A helical minibinder against NADH-quinone oxidoreductase subunit C

The binder covers a broad surface on NADH-quinone oxidoreductase subunit C from Sphingobacteriaceae: strands bearing both polar and hydrophobic side chains, an adjoining helical patch, and loops on either flank. It is 64 residues long and meets this surface mainly with two helices. All structures and binding changes described here come from a computational prediction for each variant, not from measurement.

Target: MTFEDIKALLIRQFDGSVIVKEQATGLQPALYILPENLVEVCQFLRDCSDTYFDFLSNITAVDDFPADTFTVVYHLASIPYQLQLTLKTELAAVRDLDILPSLPSVSAVWKTAEWHEREAFDLMGIFFTDHPDLRRILLPDDWEGFPLRKDYQDPEQYHGININ

Starting binder: MPELSREERYDQIMLLMGQGAQETAETYKEQASSPKIAKFLQDRAAKVQLKKLDVTLEEQLGNN

Folding the sequences together gives this model.
């Protein structure tokens, strides 16, 4: 099953508008999924007998500066079929410490997403709705800001970097 | 659906988790504002990786 076969399967199963755009060439072909359809697309890819994406190897978040978006990247695999697929979601880059851009959690699809999503929350400031325990995992609870954002300013006092 | 042995599944999980950890490390190196912050995040992420592996093995193989 190829990248184009998976795309066609998603279009058949869902409205074609669930795929916002695609990155069909290069080292990591990817499908951009509407945030509101993310969970049902993931659930389908996990449970579909032709795809059986039973494995989530990683979630990363990227600040697309100078573009005003954050991109969340999902690395899916089917262990039985030896398939890999990259899904992406784009969010408006809300550069606020209290008002966070949000996505629905995929932790109901793959339990390991709980851990990956805490990292993206901790470092990029993305709020995962319906996550069972969304809190910092790498940085101390009292850390200010999100160090992977391109507008993050290193503190002049490096004490905060060295706090456990 | 192809049938994989428990050992084959374990090997695939370890390969995929390793690839994921490498991509995380590169993301932190590219995205962090300084090499010091990148190093700090990578060191802490390495500890979290062990927890991710435990959860993954339980989910995929039933390591109870």
């Amino acid at each position: 099953m190829t990248f184009e076969d998976i795309k066609a399967l998603l279009i058949r199963q869902f409205d074609g508008s669930v795929i916002v755009k695609e990155q069909a060439t290069g080292l990591q072909p990817a499908l951009y999924i509407l945030p509101e359809n993310l969970v049902e697309v993931c659930q389908f890819l996990r449970d579909c007998s032709d795809t059986y994406f039973d494995f989530l190897s990683n979630i990363t978040a990227v600040d697309d500066f100078p573009a005003d978006t954050f991109t969340v990247v999902y690395h899916l695999a089917s262990i039985p079929y030896q398939l890999q697929l990259t899904l992406k979601t784009e969010l408006a880059a809300v550069r606020d410490l209290d008002i966070l851009p949000s996505l629905p959690s995929v932790s109901a699809v793959w339990k390991t997403a709980e851990w990956h999503e805490r990292e993206a929350f901790d470092l990029m400031g993305i709020f995962f709705t319906d996550h069972p325990d969304l809190r910092r995992i790498l940085l101390p609870d009292d850390w200010e800001g999100f160090p992977l954002r391109k507008d993050y300013q290193d503190p002049e006092q490096y004490h905060g970097i060295n706090i456990n | 659906m192809p049938e994989l042995s428990r050992e084959e599944r374990y090997d695939q999980i370890m390969l995929l988790m390793g690839q994921g950890a490498q991509e995380t490390a590169e993301t932190y190196k590219e995205q962090a504002s300084s090499p010091k912050i990148a190093k700090f995040l990578q060191d802490r992420a390495a500890k979290v990786q062990l927890k991710k592996l435990d959860v993954t093995l339980e989910e995929q193989l039933g390591n109870n």

Each design applies its swaps to the binder residues of the running best, initially the starting sequence.

The first design is Y28F/L41W. Y28, in helix 1, hydrogen-bonds to target E119 and touches target L123, L138 and L148; L41, in helix 2, lies against target L123 and L139. Predicted binding is much weaker, so the start stands. F28 keeps only the L123 contact, while W41 meets target L139 and P147. The bulky indole may disturb the fit, although the pair does not isolate either swap.

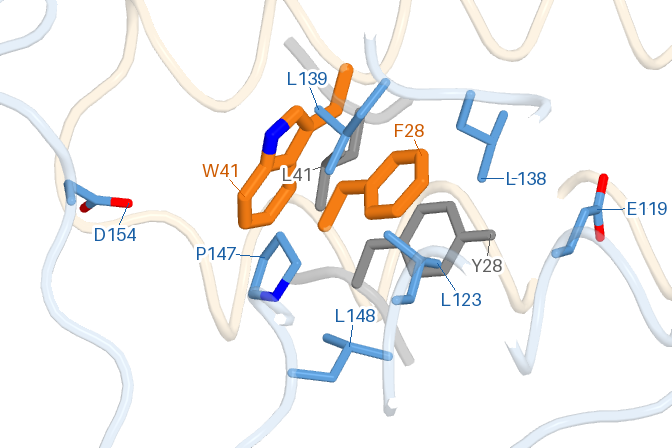
Y28F/L41W near target E119, L123 and L139, with old side chains gray, new ones orange and target residues blue. In every panel, a dashed line is a polar contact in that particular model; the discussion ignores those that don't recur across predictions.

R9F/G20Y changes helix 1, where R9 grazes target D54 and I79 and the G20 backbone hydrogen-bonds to target N58. This design is a poorer predicted binder and is dropped. F9 reaches target I79 and P80; Y20 covers target S57, N58 and H75 without the backbone bond. Nearby binder residues L16 and E23 lose contacts, suggesting that the ring props the helix away from the strands.

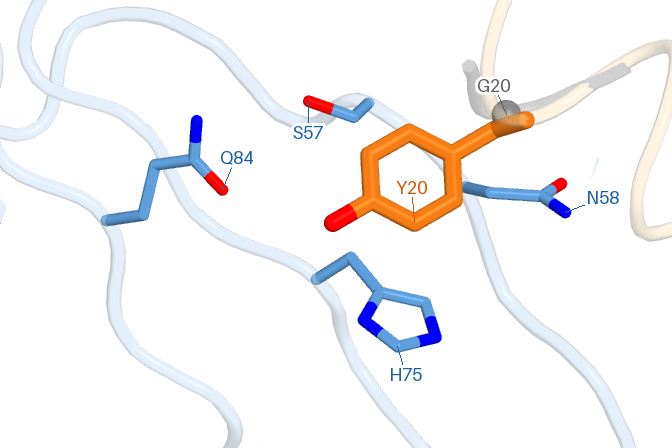
G20Y beside target S57, N58 and H75.

In M1P/I37L, the terminal methionine starts against target Y52, P80 and Y81, and I37 of helix 2 against target D154. The modelled interaction gets stronger, making this the running best. P1 keeps the same partners, whereas L37 meets target P147, Y152 and I163 and forms a backbone hydrogen bond with I163. These more hydrophobic surroundings plausibly suit an aliphatic side chain, though proline may also contribute.

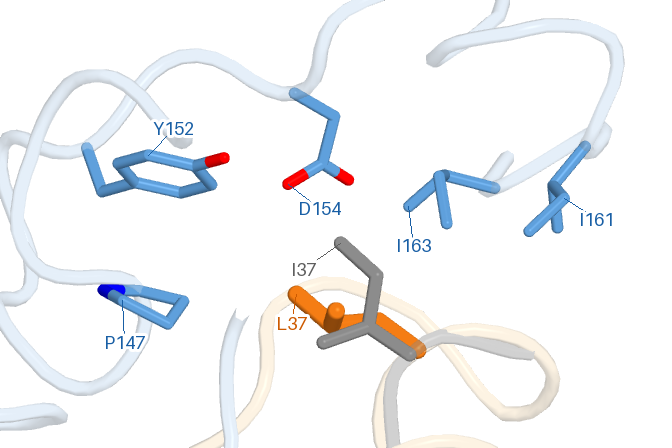
I37L with target P147, Y152, D154 and I163.

Q31S/L37Y replaces that leucine along with Q31 of helix 1, which touches target V62 and L148 and hydrogen-bonds to target D63 and K150. The pair is expected to reduce affinity greatly and is set aside. S31 retains only L148; Y37 adds target W143 and D154 but loses Y152 and the backbone bond to I163. Losing hydrogen bonds at both positions probably loosens this end of the binder.

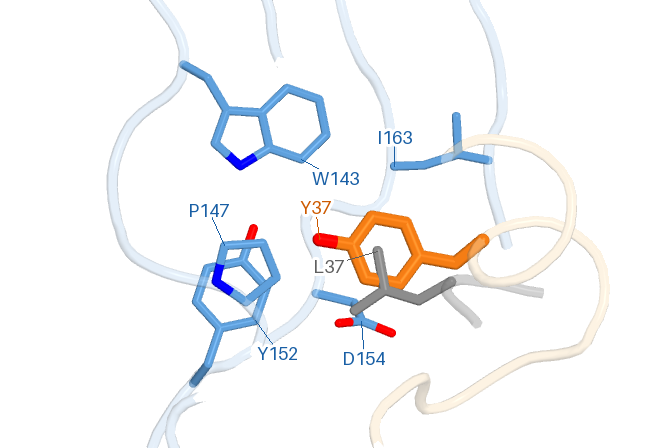
L37Y among target W143, P147, Y152 and I163.

Q12F/S33A alters a helix 1 glutamine resting on target I79 and a loop serine hydrogen-bonded to target D154. Predicted binding is essentially unchanged, and neither swap is kept. F12 adds target Q82, while A33 gives up the bond. Either both changes matter little or they offset each other.

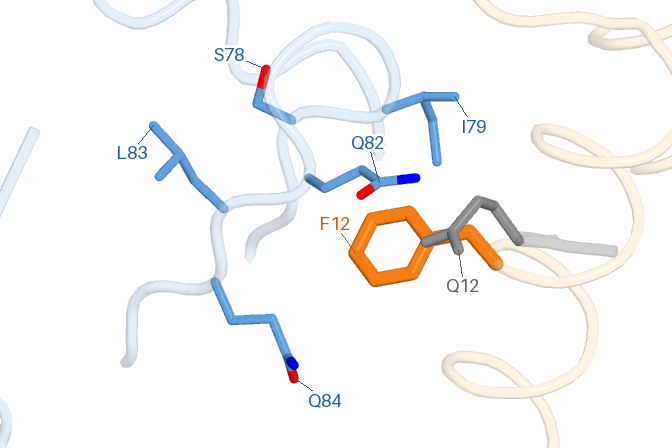
Q12F near target I79 and Q82.

R9E/Y28F reverses a charge at the fringe of target I79 and removes the hydroxyl that bonds to target E119. The modelled interaction holds steady, as does the running best. E9 stays peripheral, and F28 touches target L123 and L148. The hydroxyl appears dispensable, pointing to L41W, alone or in combination, as the likelier source of the earlier loss.

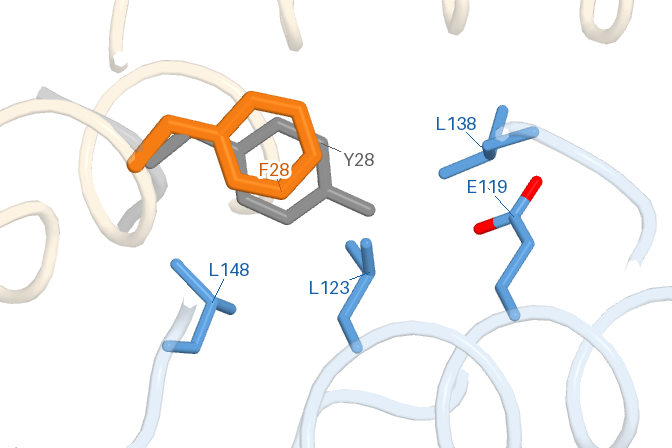
Y28F with target E119, L123, L138 and L148.

I13V/E23R involves two helix 1 residues that contact target F55 and H75, respectively. Expected affinity stays about the same, so the pair is not retained. V13 still reaches F55, and R23 keeps H75 while hydrogen-bonding to target S57. Position 23 seems to accept a long polar side chain of either charge.

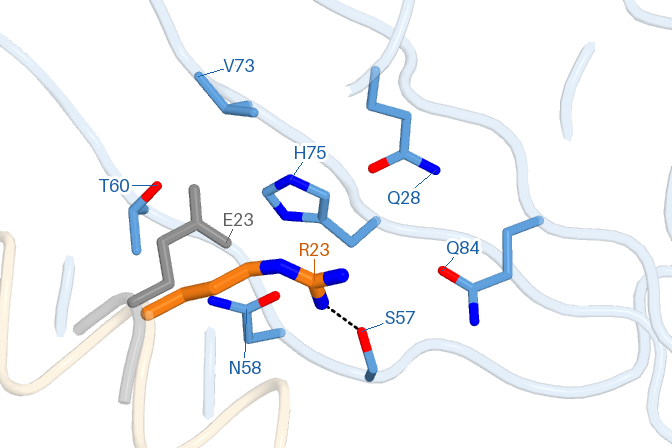
E23R beside target S57, T60 and H75.

L16Q acts alone on a helix 1 leucine lying against target F55, A77 and Q84. Predicted binding is about level, and leucine stays. Glutamine preserves the F55 and A77 contacts and hydrogen-bonds to target S57 and Q84. Those bonds may just repay the cost of taking an amide out of water.

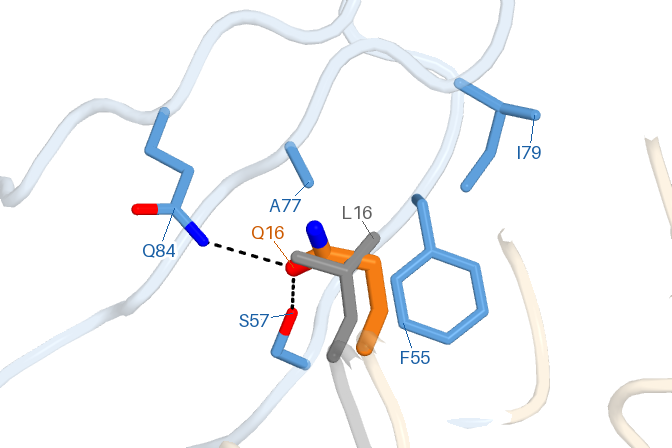
L16Q among target F55, S57, A77 and Q84.

Y28F/E30W again removes the hydroxyl facing target E119, and replaces a helix 1 glutamate whose backbone bonds to target K150. The result is a comparable predicted binder and is not carried forward. F28 again touches target L123 and L148. W30 loses the bond and hardly reaches K150, so its large ring probably goes unused.

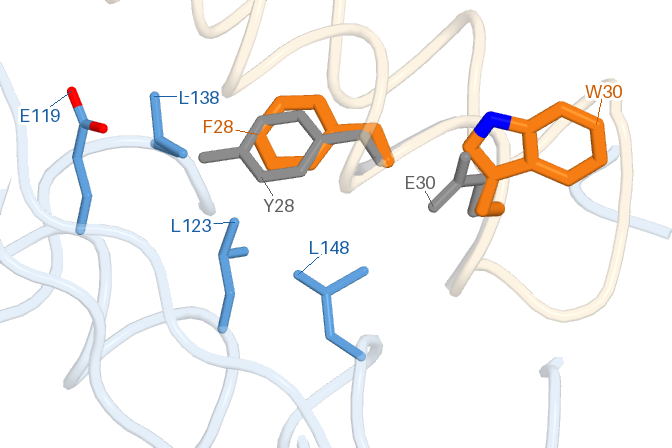
Y28F/E30W with target E119, L123 and L148.

R9A/E30D shortens the arginine skirting target I79 and the glutamate bonded to target K150. No appreciable change in affinity is expected, and the running best stands. A9 remains marginal, and D30 keeps the bond, which needs only its backbone. Neither side chain appears important to recognition.

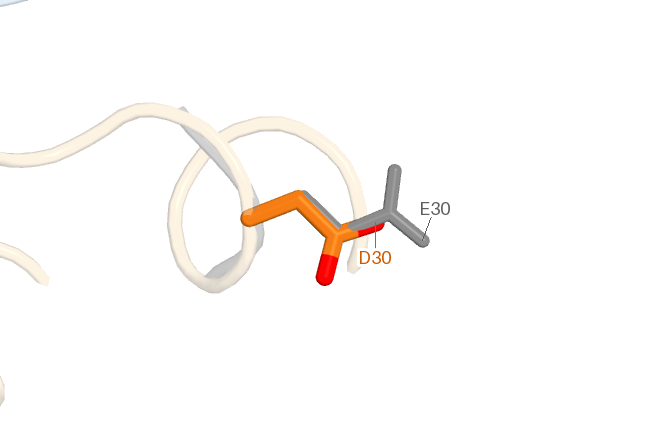
E30D, with no target residue close enough to be drawn.

In P2K/V48T, the loop proline starts against target P80 and Y81, and the helix 2 valine against target I137 and L138. Predicted binding is effectively unchanged; both originals stay. K2 makes a backbone bond with P80, while T48 keeps I137 and hydrogen-bonds to target E119. Polar contacts seem to replace hydrophobic ones without net benefit.

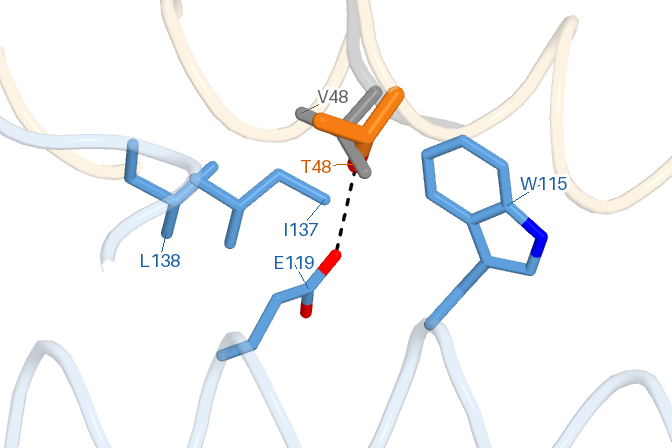
V48T near target E119, I137 and L138.

T56A trims a helix 2 threonine that sits against target F55. This swap is expected to enhance affinity and joins the running best. Alanine still touches F55, while binder V55 gains target T112, binder E59 bonds to the target K111 backbone, and binder M17 reaches target S57. A smaller residue that favors helix formation probably lets its neighbors settle closer.

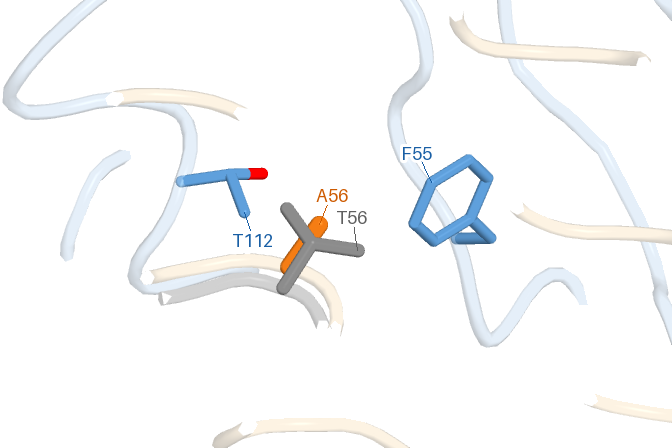
T56A beside target F55 and T112.

G20N/K36T changes the glycine bonded to target N58 and a helix 2 lysine that touches target I163 and N164, hydrogen-bonding to the latter's backbone. The modelled interaction gets weaker, and the pair is discarded. N20 bonds to target S57 instead of N58, and T36 keeps only I163. As with tyrosine, a side chain at position 20 may crowd the strands, but the lost lysine contacts could also be responsible.

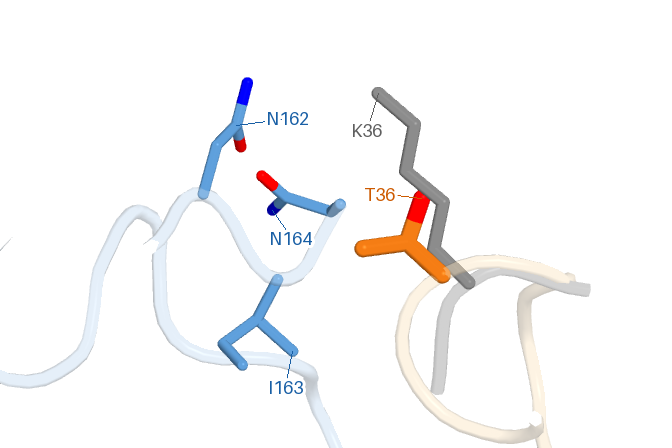
K36T near target N162, I163 and N164.

Q31F/A45I replaces the glutamine bonded to target D63 and K150, plus a helix 2 alanine in marginal contact with target E119 and L138. Predicted binding is reduced, so neither swap survives. F31 meets target L123, P147 and L148, and I45 rests on L138. Added hydrophobic contact apparently fails to make up for the glutamine's hydrogen bonds.

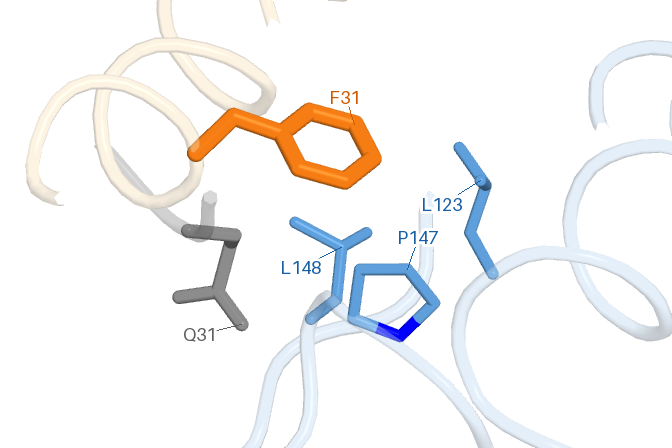
Q31F with target L123, P147 and L148, the old binder laid onto the new pose.

Y28I/K51I exchanges the tyrosine that bonds to target E119 and touches target L123 and L148, together with a helix 2 lysine lying on target W115. Predicted binding is stronger, and this becomes the running best. I28 touches only L148, and I51 scarcely reaches W115, so the local contacts do not explain the gain. Binder E23 now bonds to target T60 and binder L41 meets target L123, which may reflect better seating; neither swap can be credited alone.

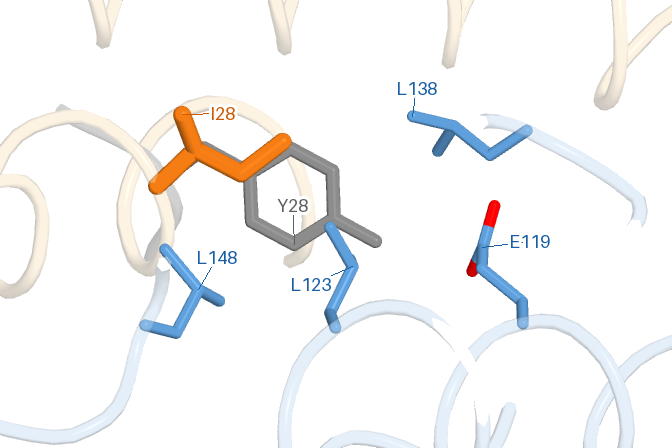
Y28I with target E119, L123 and L148.

I51W enlarges the isoleucine at the edge of target W115. The modelled interaction is about as strong as before, and isoleucine remains. Tryptophan contacts both W115 and target I137, suggesting that extra contact at this position is worth little.

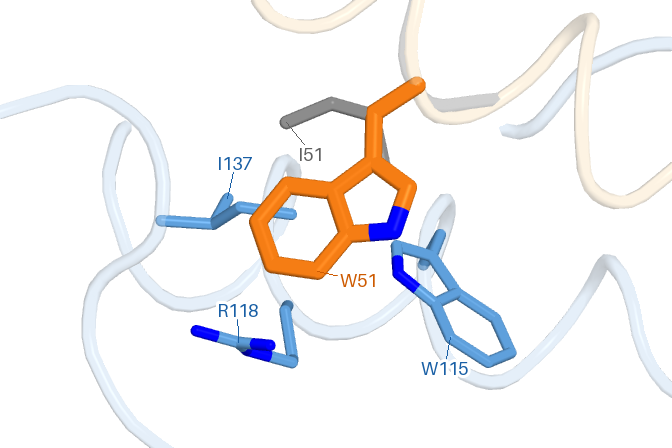
I51W beside target W115, R118 and I137.

Q31T/R44I changes the glutamine linked to target D63 and K150, and a helix 2 arginine that bonds to the target L138 backbone and touches target L138 and P140. Predicted binding is weaker, and the pair is dropped. T31 keeps only target L148, and I44 only L138, both without hydrogen bonds. Threonine is probably too short to replace glutamine, and an isoleucine side chain has no donor to offer.

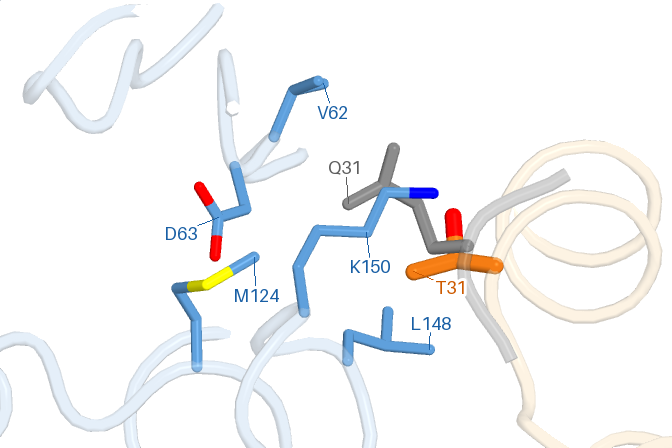
Q31T among target V62, D63, L148 and K150.

The best design overall carries M1P/Y28I/I37L/K51I/T56A. It is a far better predicted binder than the start, with a confidently modelled interface.

Its sequence: PPELSREERYDQIMLLMGQGAQETAETIKEQASSPKLAKFLQDRAAKVQLIKLDVALEEQLGNN

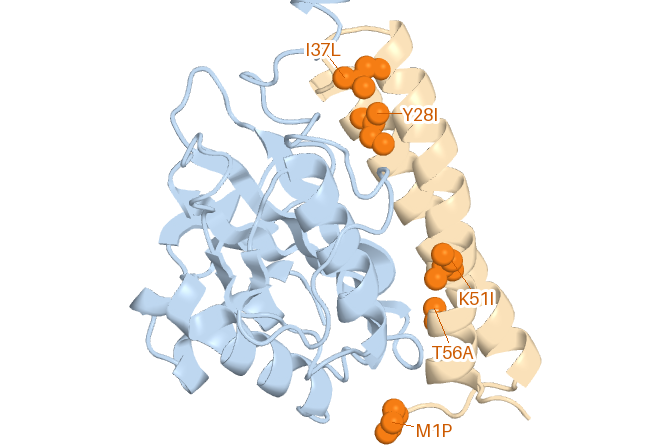
The whole final complex, with the target pale blue, the binder pale orange and side chains that differ from the start as orange spheres.

The predictions favor a binder that combines close hydrophobic contact with hydrogen bonds to the target's backbone. Binder L16, M17 and A56 gather around target F55, and alanine over threonine at position 56 is the one gain traced to a single swap. Aliphatic residues at binder positions 28, 37 and 41 suit the region around target L123, L139, L148 and Y152. Long polar side chains, binder Q31 and R44, reach the backbone of target D63 and L138, while binder G20 sits close to target N58. Binder K52 forms a salt bridge with target E119, though it is never varied.

Binder positions 9, 23, 30 and 51 appear tolerant. The predictions argue against adding a side chain at position 20, replacing Q31, shortening K36 or R44, or placing large aromatics at 37 and 41, although each warning rests on paired swaps.